User: An exposed phenylalanine, with acidic residues nearby, marks this site on a T9SS type A sorting domain-containing protein from Nitrosopumilales.

The target sequence is MRSRSAVIEAQFDNDKLILSGAVYKTLSFSEDLFIDIFDQRGNLVNEVALKDGASGHFSKVISQPFSPGVYVAQLEYHDLIVTDFFSVN

The starting nanobody is QVQLQESGGGLVQAGGSLRLSCAASGTIFVPAISGWYRQAPGKEREFVAAISWRGRTNYADSVKGRFTISRDNAKNTVYLQMNSLKPEDTAVYYCAVLAPDFTRRGLKEYWGQGTQVTVSS

Computed backbone of the complex, before any changes:
């Protein structure tokens, strides 16, 4: 039994990564919030800043090149950790 | 797939120190949370300490100020430095990791087999 205080979804389509989701707490401009992207060997390949305000919803499109493989997007905010995965062909 | 190997347990006099290590092997990518739990005979397993990938730490009240959790990402190893040990710290200590599993959304829980710590008077 655990609080669902956030969700993240990662989708790779047409050479773009679409990151979307919500943090169910109000964010402030002064808080650093990031989505970290790891390859299947555990290397950090990108860190995406989230700056969206009081609603806590976000949507980001990332156009950087990704080598083929499987990746994880991880959001950590305070004691909150959520993940999703995506594949690049 | 992921295997956790604890080491560093043993017998120590009260007031002494031990450093536990938990080395991860296999397909661990990035542990979201790594931690230590302990179980004394006749008691339930209890939380000791945890550290997140970004470095946020948490401790049980009974160990605050005496135990320190840390992580070496290059070695995929988590440590528990235990100082000022007391007889009531006697337990089997278990390493635990929550990590993404690349086949599904969310975190999967992995446990080591435990290492005995015995603190004598």
């Amino acid at each position: 039994m655990r609080s669902r205080s956030a969700v993240i979804e990662a989708q790779f389509d047409n050479d773009k990564l679409i990151l979307s989701g919500a943090v169910y707490k109000t964010l402030s401009f002064s808080e650093d919030l990031f989505i970290d992207i790891f390859d299947q060997r555990g290397n950090l390949v990108n860190e995406v800043a989230l700056k969206d305000g009081a609603s806590g919803h976000f949507s980001k499109v990332i156009s950087q090149p990704f080598s083929p493989g499987v990746y994880v997007a991880q959001l950590e905010y305070h004691d909150l950790i959520v993940t999703d995965f995506f594949s690049v062909n | 797939q992921v295997q956790l190997q604890e080491s560093g347990g043993g017998l120590v006099q009260a007031g002494g120190s031990l450093r536990l290590s938990c080395a991860a092997s296999g397909t661990i990518f990035v542990p979201a949370i790594s931690g230590w739990y302990r179980q004394a005979p006749g008691k339930e397993r209890e939380f000791v300490a945890a550290i997140s990938w970004r470095g946020r730490t948490n401790y049980a009240d009974s160990v605050k100020g005496r135990f320190t959790i840390s992580r070496d990402n290059a070695k995929n190893t988590v440590y528990l430095q235990m100082n000022s040990l007391k007889p009531e710290d006697t337990a089997v200590y278990y390493c635990a990791v929550l990590a993404p599993d690349f086949t599904r959304r969310g975190l999967k829980e992995y446990w080591g087999q435990g290492t005995q710590v015995t603190v004598s008077s």

How should I read the results of mutating the nanobody?

Reply: Every structure and effect here comes from a prediction, so real binding may differ. Each design is built on, and compared with, the best design so far. Numbering is sequential along each chain, not by an antibody scheme.

User: Does Phe102 to Ser improve predicted binding?

Reply: No, it makes it far worse. This CDR3 ring lies against the target's Asp39, Gln40, Val70, Tyr71 and Val72. Serine gives no reliable pose, probably because it cannot cover that surface.

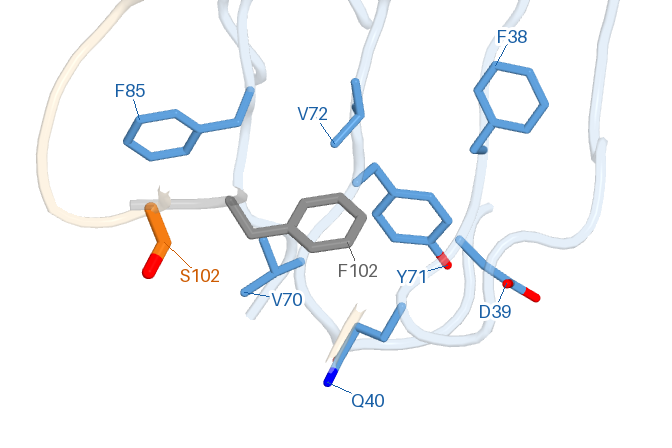
Phe102 to Ser near target Gln40, Val70 and Val72, with the old side chain gray, the new one orange and target residues blue. Throughout, dashed lines are the polar contacts of just the one model drawn; the discussion ignores those that don't recur across predictions.

User: How does Val30 to Tyr compare in predicted affinity?

Reply: It falls far short. Val30, in CDR1, rests on the target's Phe38 and Gly42. Tyrosine leaves the pose uncertain and may be too bulky there.

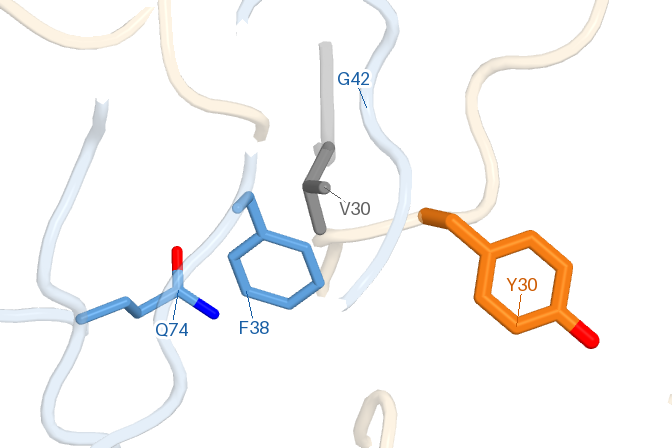
Val30 to Tyr beside target Phe38 and Gly42.

User: Would I regret ordering Ser52 to Ala?

Reply: Probably; predicted binding gets worse. Ser52, in CDR2, hydrogen-bonds to the target's Glu76. Alanine lacks the hydroxyl, which may explain why no dependable pose emerges.

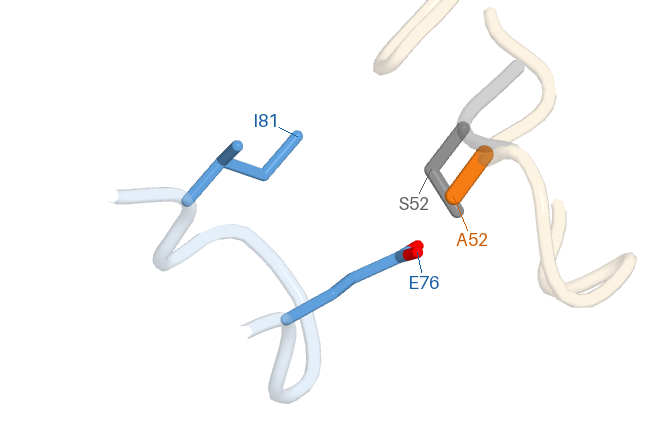
Ser52 to Ala near target Glu76 and Ile81.

User: Estimate whether Ala32 to His improves, impairs or maintains binding.

Reply: It likely impairs it. This CDR1 methyl sits against the target's Ile81. With a larger, polar ring, perhaps a poor fit there, the complex cannot be modelled confidently.

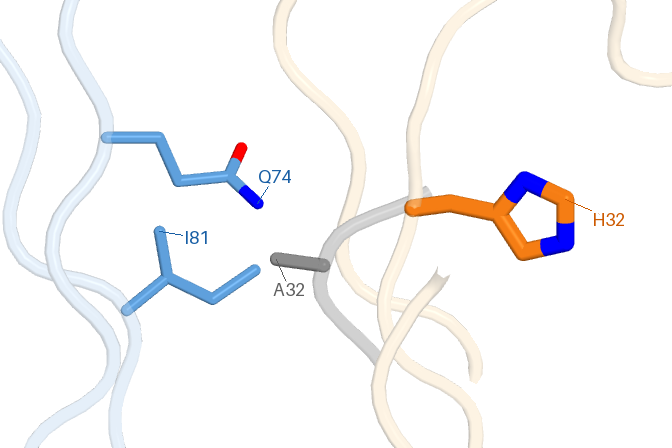
Ala32 to His near target Gln74 and Ile81.

User: Does Arg104 to Lys improve predicted binding?

Reply: Yes, and it is carried forward. Arg104, in CDR3, only grazes the target's Phe85, and lysine makes no lasting contact, so neither explains the gain. In the new model, the neighboring Arg105 lies on target Val70 and Phe85 and hydrogen-bonds to Ser87, whereas it originally paired with Asp84.

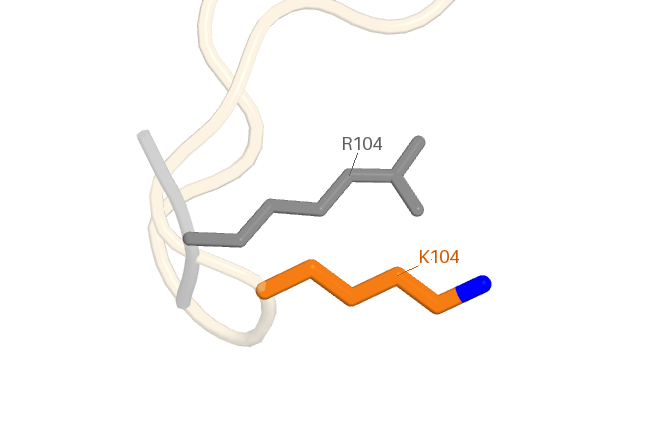
Arg104 to Lys, with the old binder overlaid on the new pose and no target residue close enough to draw.

User: How does Arg54 to Met with Arg105 to Val compare?

Reply: Its predicted affinity is far lower. Arg54, in CDR2, forms salt bridges with the target's Asp36 and Glu47, packs against Phe34 and Glu76, and has a backbone hydrogen bond to Glu76. With both arginines gone, no convincing pose remains, but the blame cannot be divided.

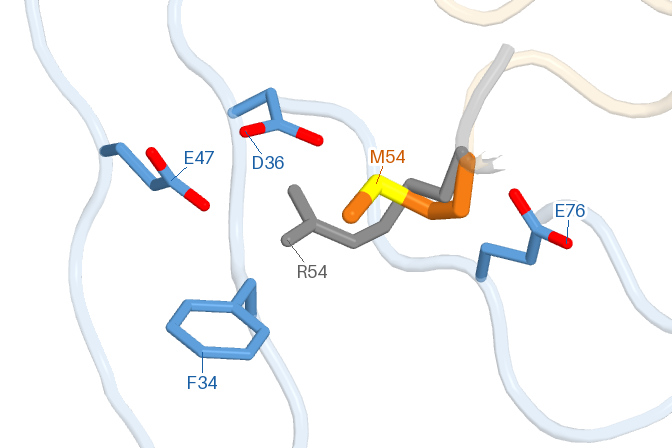
Arg54 to Met, overlaid on the earlier pose, near target Phe34, Asp36, Glu47 and Glu76.

User: Is Pro100 to Met an order I'd regret?

Reply: Probably; modelled binding weakens. Pro100, in CDR3, touches the target's Val72 and Phe85. Methionine keeps Val72 but trades Phe85 for Phe38 and Gln74. Proline's rigidity may help shape the loop.

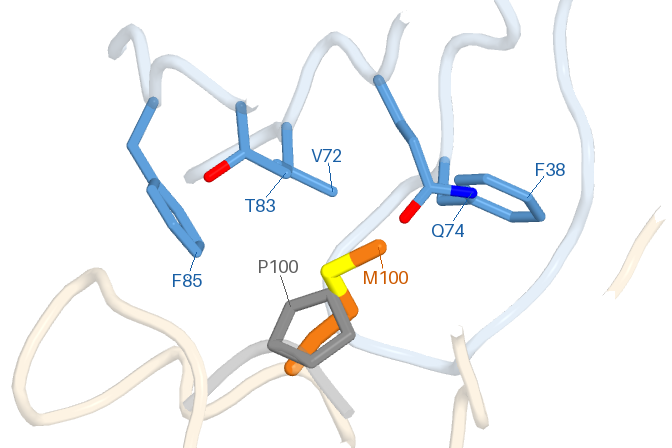
Pro100 to Met among target Phe38, Val72, Gln74 and Phe85.

User: What is your estimate for Arg54 to Lys?

Reply: It likely impairs binding greatly. Lysine keeps the charge, yet yields no trustworthy pose. Arginine's broad guanidinium group seems better suited to spanning the target's Asp36 and Glu47.

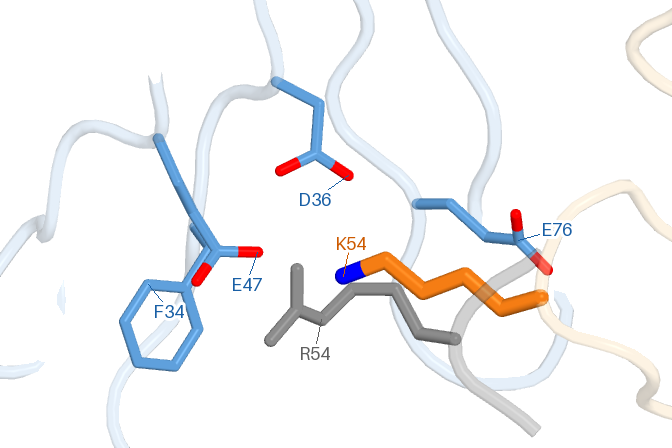
Arg54 to Lys near target Asp36 and Glu47.

User: Does Arg54 to Lys with Gly106 to Ala improve binding?

Reply: No, the prediction is far worse. Of the arginine's contacts, lysine keeps only the salt bridge to target Glu47. Ala106, in CDR3, brushes target Phe85 as glycine does, while the nanobody's Val30 and Ala32 lose their packing. The lysine alone is enough for a large drop.

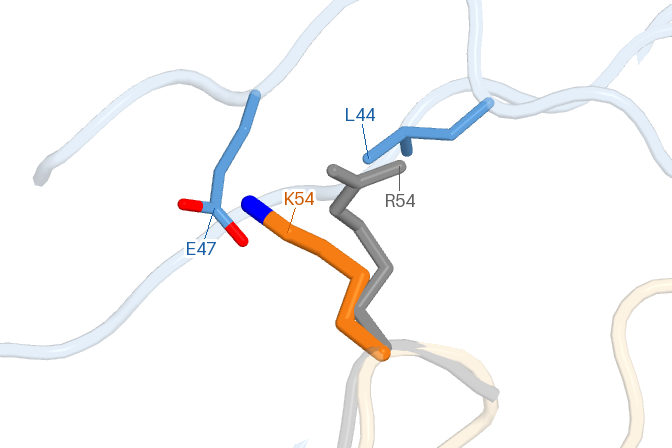
Arg54 to Lys near target Leu44 and Glu47, with the old binder overlaid on the new pose.

User: How does Gly106 to Ser compare?

Reply: It is predicted to outperform the best design so far, and takes its place. Both residues only skim the target's Phe85, so contacts do not explain the gain.

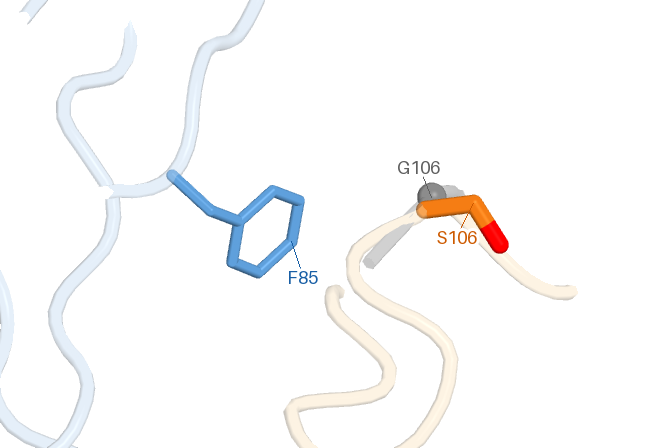
Gly106 to Ser beside target Phe85.

User: Would I regret ordering Ser52 to Thr?

Reply: Not really; predicted binding is about the same, and serine stays. Threonine keeps the hydrogen bond to the target's Glu76 and adds packing against it. Together with the alanine result, this suggests the hydroxyl is what counts.

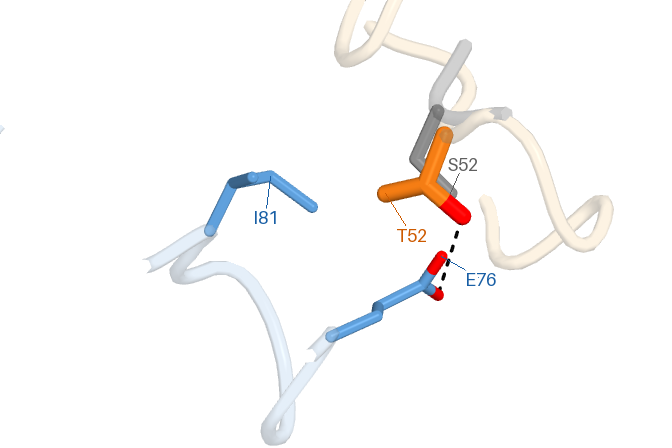
Ser52 to Thr near target Glu76 and Ile81.

User: Estimate the effect of Ala32 to Asn.

Reply: It likely impairs binding severely. Contact with the target's Ile81 disappears and the pose shifts, pulling the nanobody's Arg54 off target Phe34 and Asp36. Like histidine, asparagine may be too large or polar here.

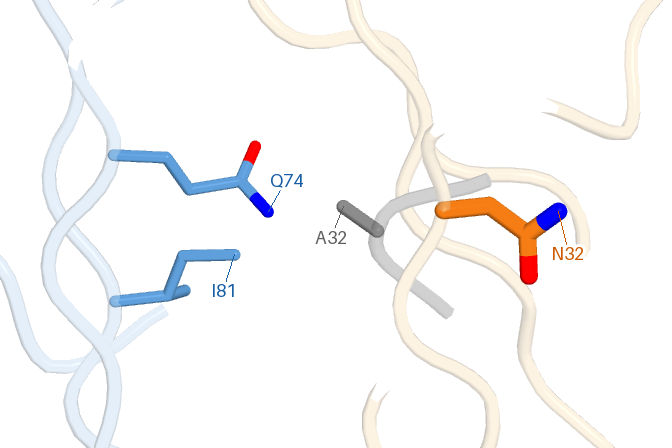
Ala32 to Asn near target Gln74 and Ile81.

User: Does Phe102 to Gly improve predicted binding?

Reply: No, it makes it much worse. The ring, which by now also reaches the target's Phe85, is removed, and no clear pose results. As with serine, lost packing is the likely cause.

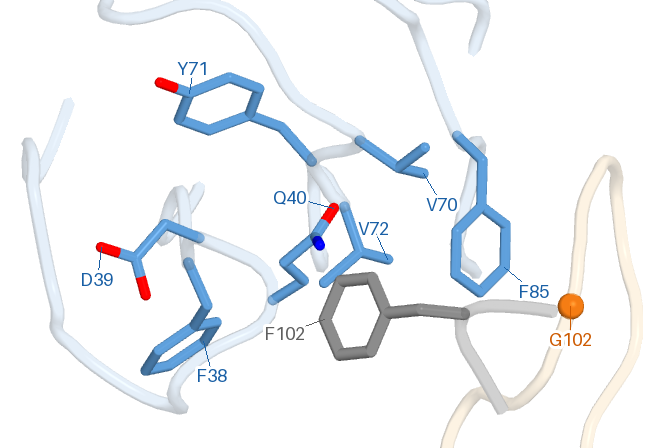
Phe102 to Gly, overlaid on the earlier pose, near target Val70, Val72 and Phe85.

User: How does Arg54 to Ser compare in predicted affinity?

Reply: It falls well short. A hydrogen bond to the target's Asp36 replaces both salt bridges. The nanobody shifts, and its Ser52 lets go of target Glu76, suggesting that arginine helps hold the pose.

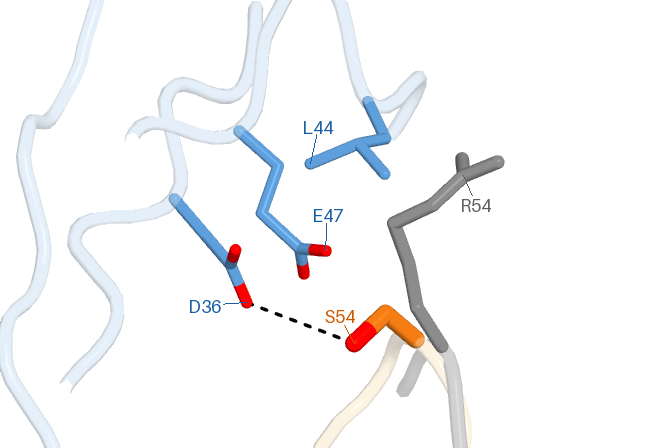
Arg54 to Ser near target Asp36 and Glu47, with the old binder overlaid on the new pose.

User: Would I regret ordering Val30 to Leu with Arg54 to Tyr?

Reply: Probably; predicted binding is far worse, with no settled pose. Tyrosine cannot form salt bridges with the target's Asp36 and Glu47, and leucine adds bulk by its Phe38. Neither effect is isolated.

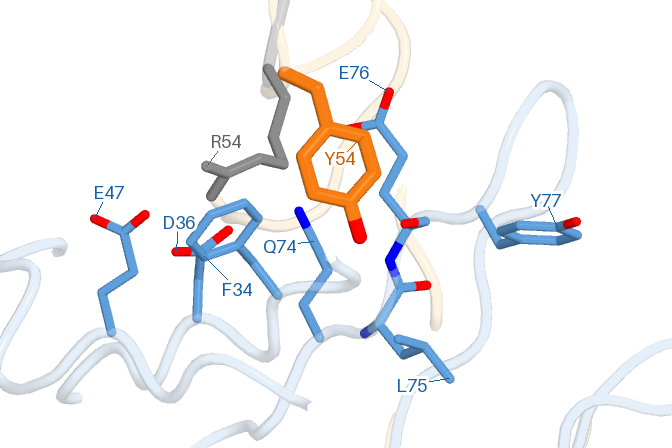
Arg54 to Tyr, overlaid on the earlier pose, near target Phe34, Asp36 and Glu47.

User: Estimate the effect of Arg54 to Trp.

Reply: It likely impairs binding greatly, and the placement becomes unreliable. A large neutral ring apparently cannot replace arginine's pairing with the target's two carboxylates.

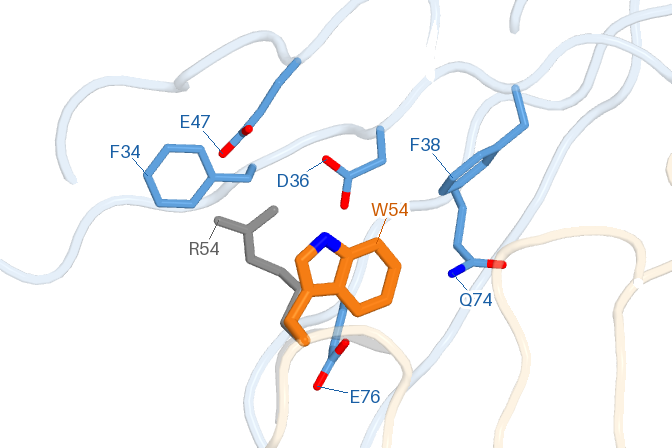
Arg54 to Trp, overlaid on the earlier pose, near target Phe34, Asp36 and Glu47.

User: Does Phe29 to Arg with Ile33 to Leu improve predicted binding?

Reply: Yes, and both CDR1 mutations are kept. Phe29 hardly reaches the target's Gly42, whereas arginine hydrogen-bonds to the backbone of its Gln40 and packs against its Arg41. Leu33 touches target Ile81 more lightly than isoleucine does, and the nanobody's Trp53 gains a backbone hydrogen bond to target Glu76. Neither mutation can take sole credit.

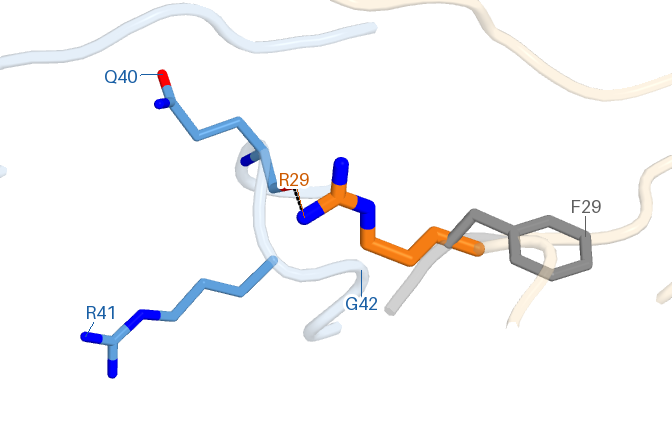
Phe29 to Arg beside target Gln40, Arg41 and Gly42.

User: How does Trp53 to Arg with Arg54 to Asn compare?

Reply: Its predicted affinity falls far short. Arg53 keeps tryptophan's contact with the target's Phe38 but loses Leu44 and the bond to Glu76. Asn54 reaches target Asp36 and Glu47 with hydrogen bonds instead of salt bridges. Moving the charge one position along seems a poor substitute, though the two effects are entangled.

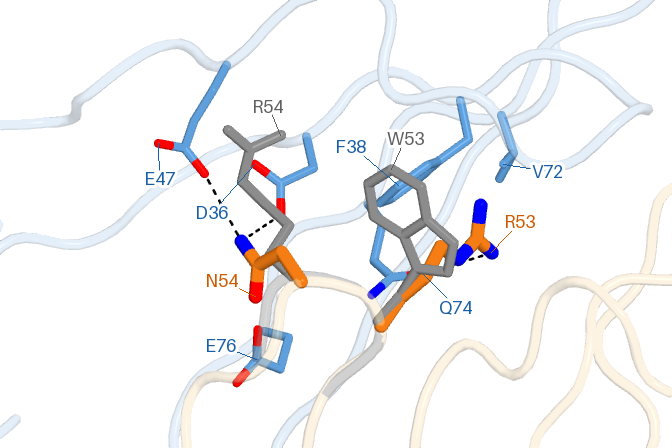
Trp53 to Arg and Arg54 to Asn near target Asp36, Phe38 and Glu47, with the old binder overlaid on the new pose.

User: Which design is best overall?

Reply: The one combining Phe29 to Arg, Ile33 to Leu, Arg104 to Lys and Gly106 to Ser. It is predicted to bind far better than the start, with a confidently modelled interface.

Its sequence is QVQLQESGGGLVQAGGSLRLSCAASGTIRVPALSGWYRQAPGKEREFVAAISWRGRTNYADSVKGRFTISRDNAKNTVYLQMNSLKPEDTAVYYCAVLAPDFTKRSLKEYWGQGTQVTVSS

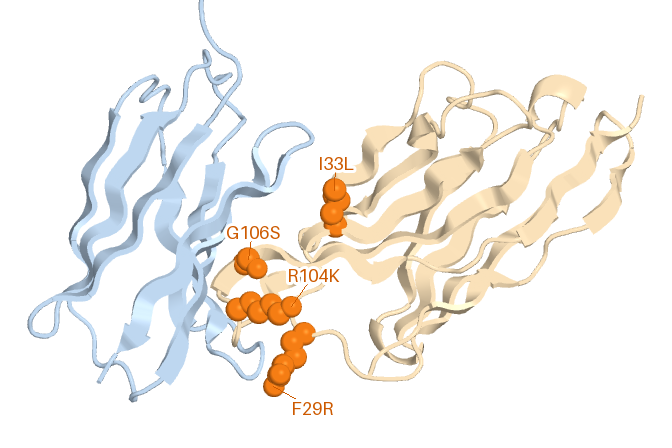
The final complex, with the target pale blue, the binder pale orange and the changed side chains as orange spheres.

User: What does this target want from a binder?

Reply: The predictions favor arginine at nanobody position 54, bridging the target's Asp36 and Glu47, and a hydroxyl at 52 for its Glu76. They also favor Phe102 and Pro100 over the hydrophobic strand surface around target Val72 and Phe85, and compact, nonpolar Val30 and Ala32 against target Phe38 and Ile81. The nanobody's Trp53 and Arg105 add contacts, though neither is tested alone.

The predicted gains come from the margins, with Lys104, Ser106 and the Arg29 and Leu33 pair. The changes to avoid are replacing Arg54, even with lysine, shrinking Phe102, removing the hydroxyl at 52, swapping Pro100 for methionine, and putting tyrosine at 30 or a larger polar residue at 32.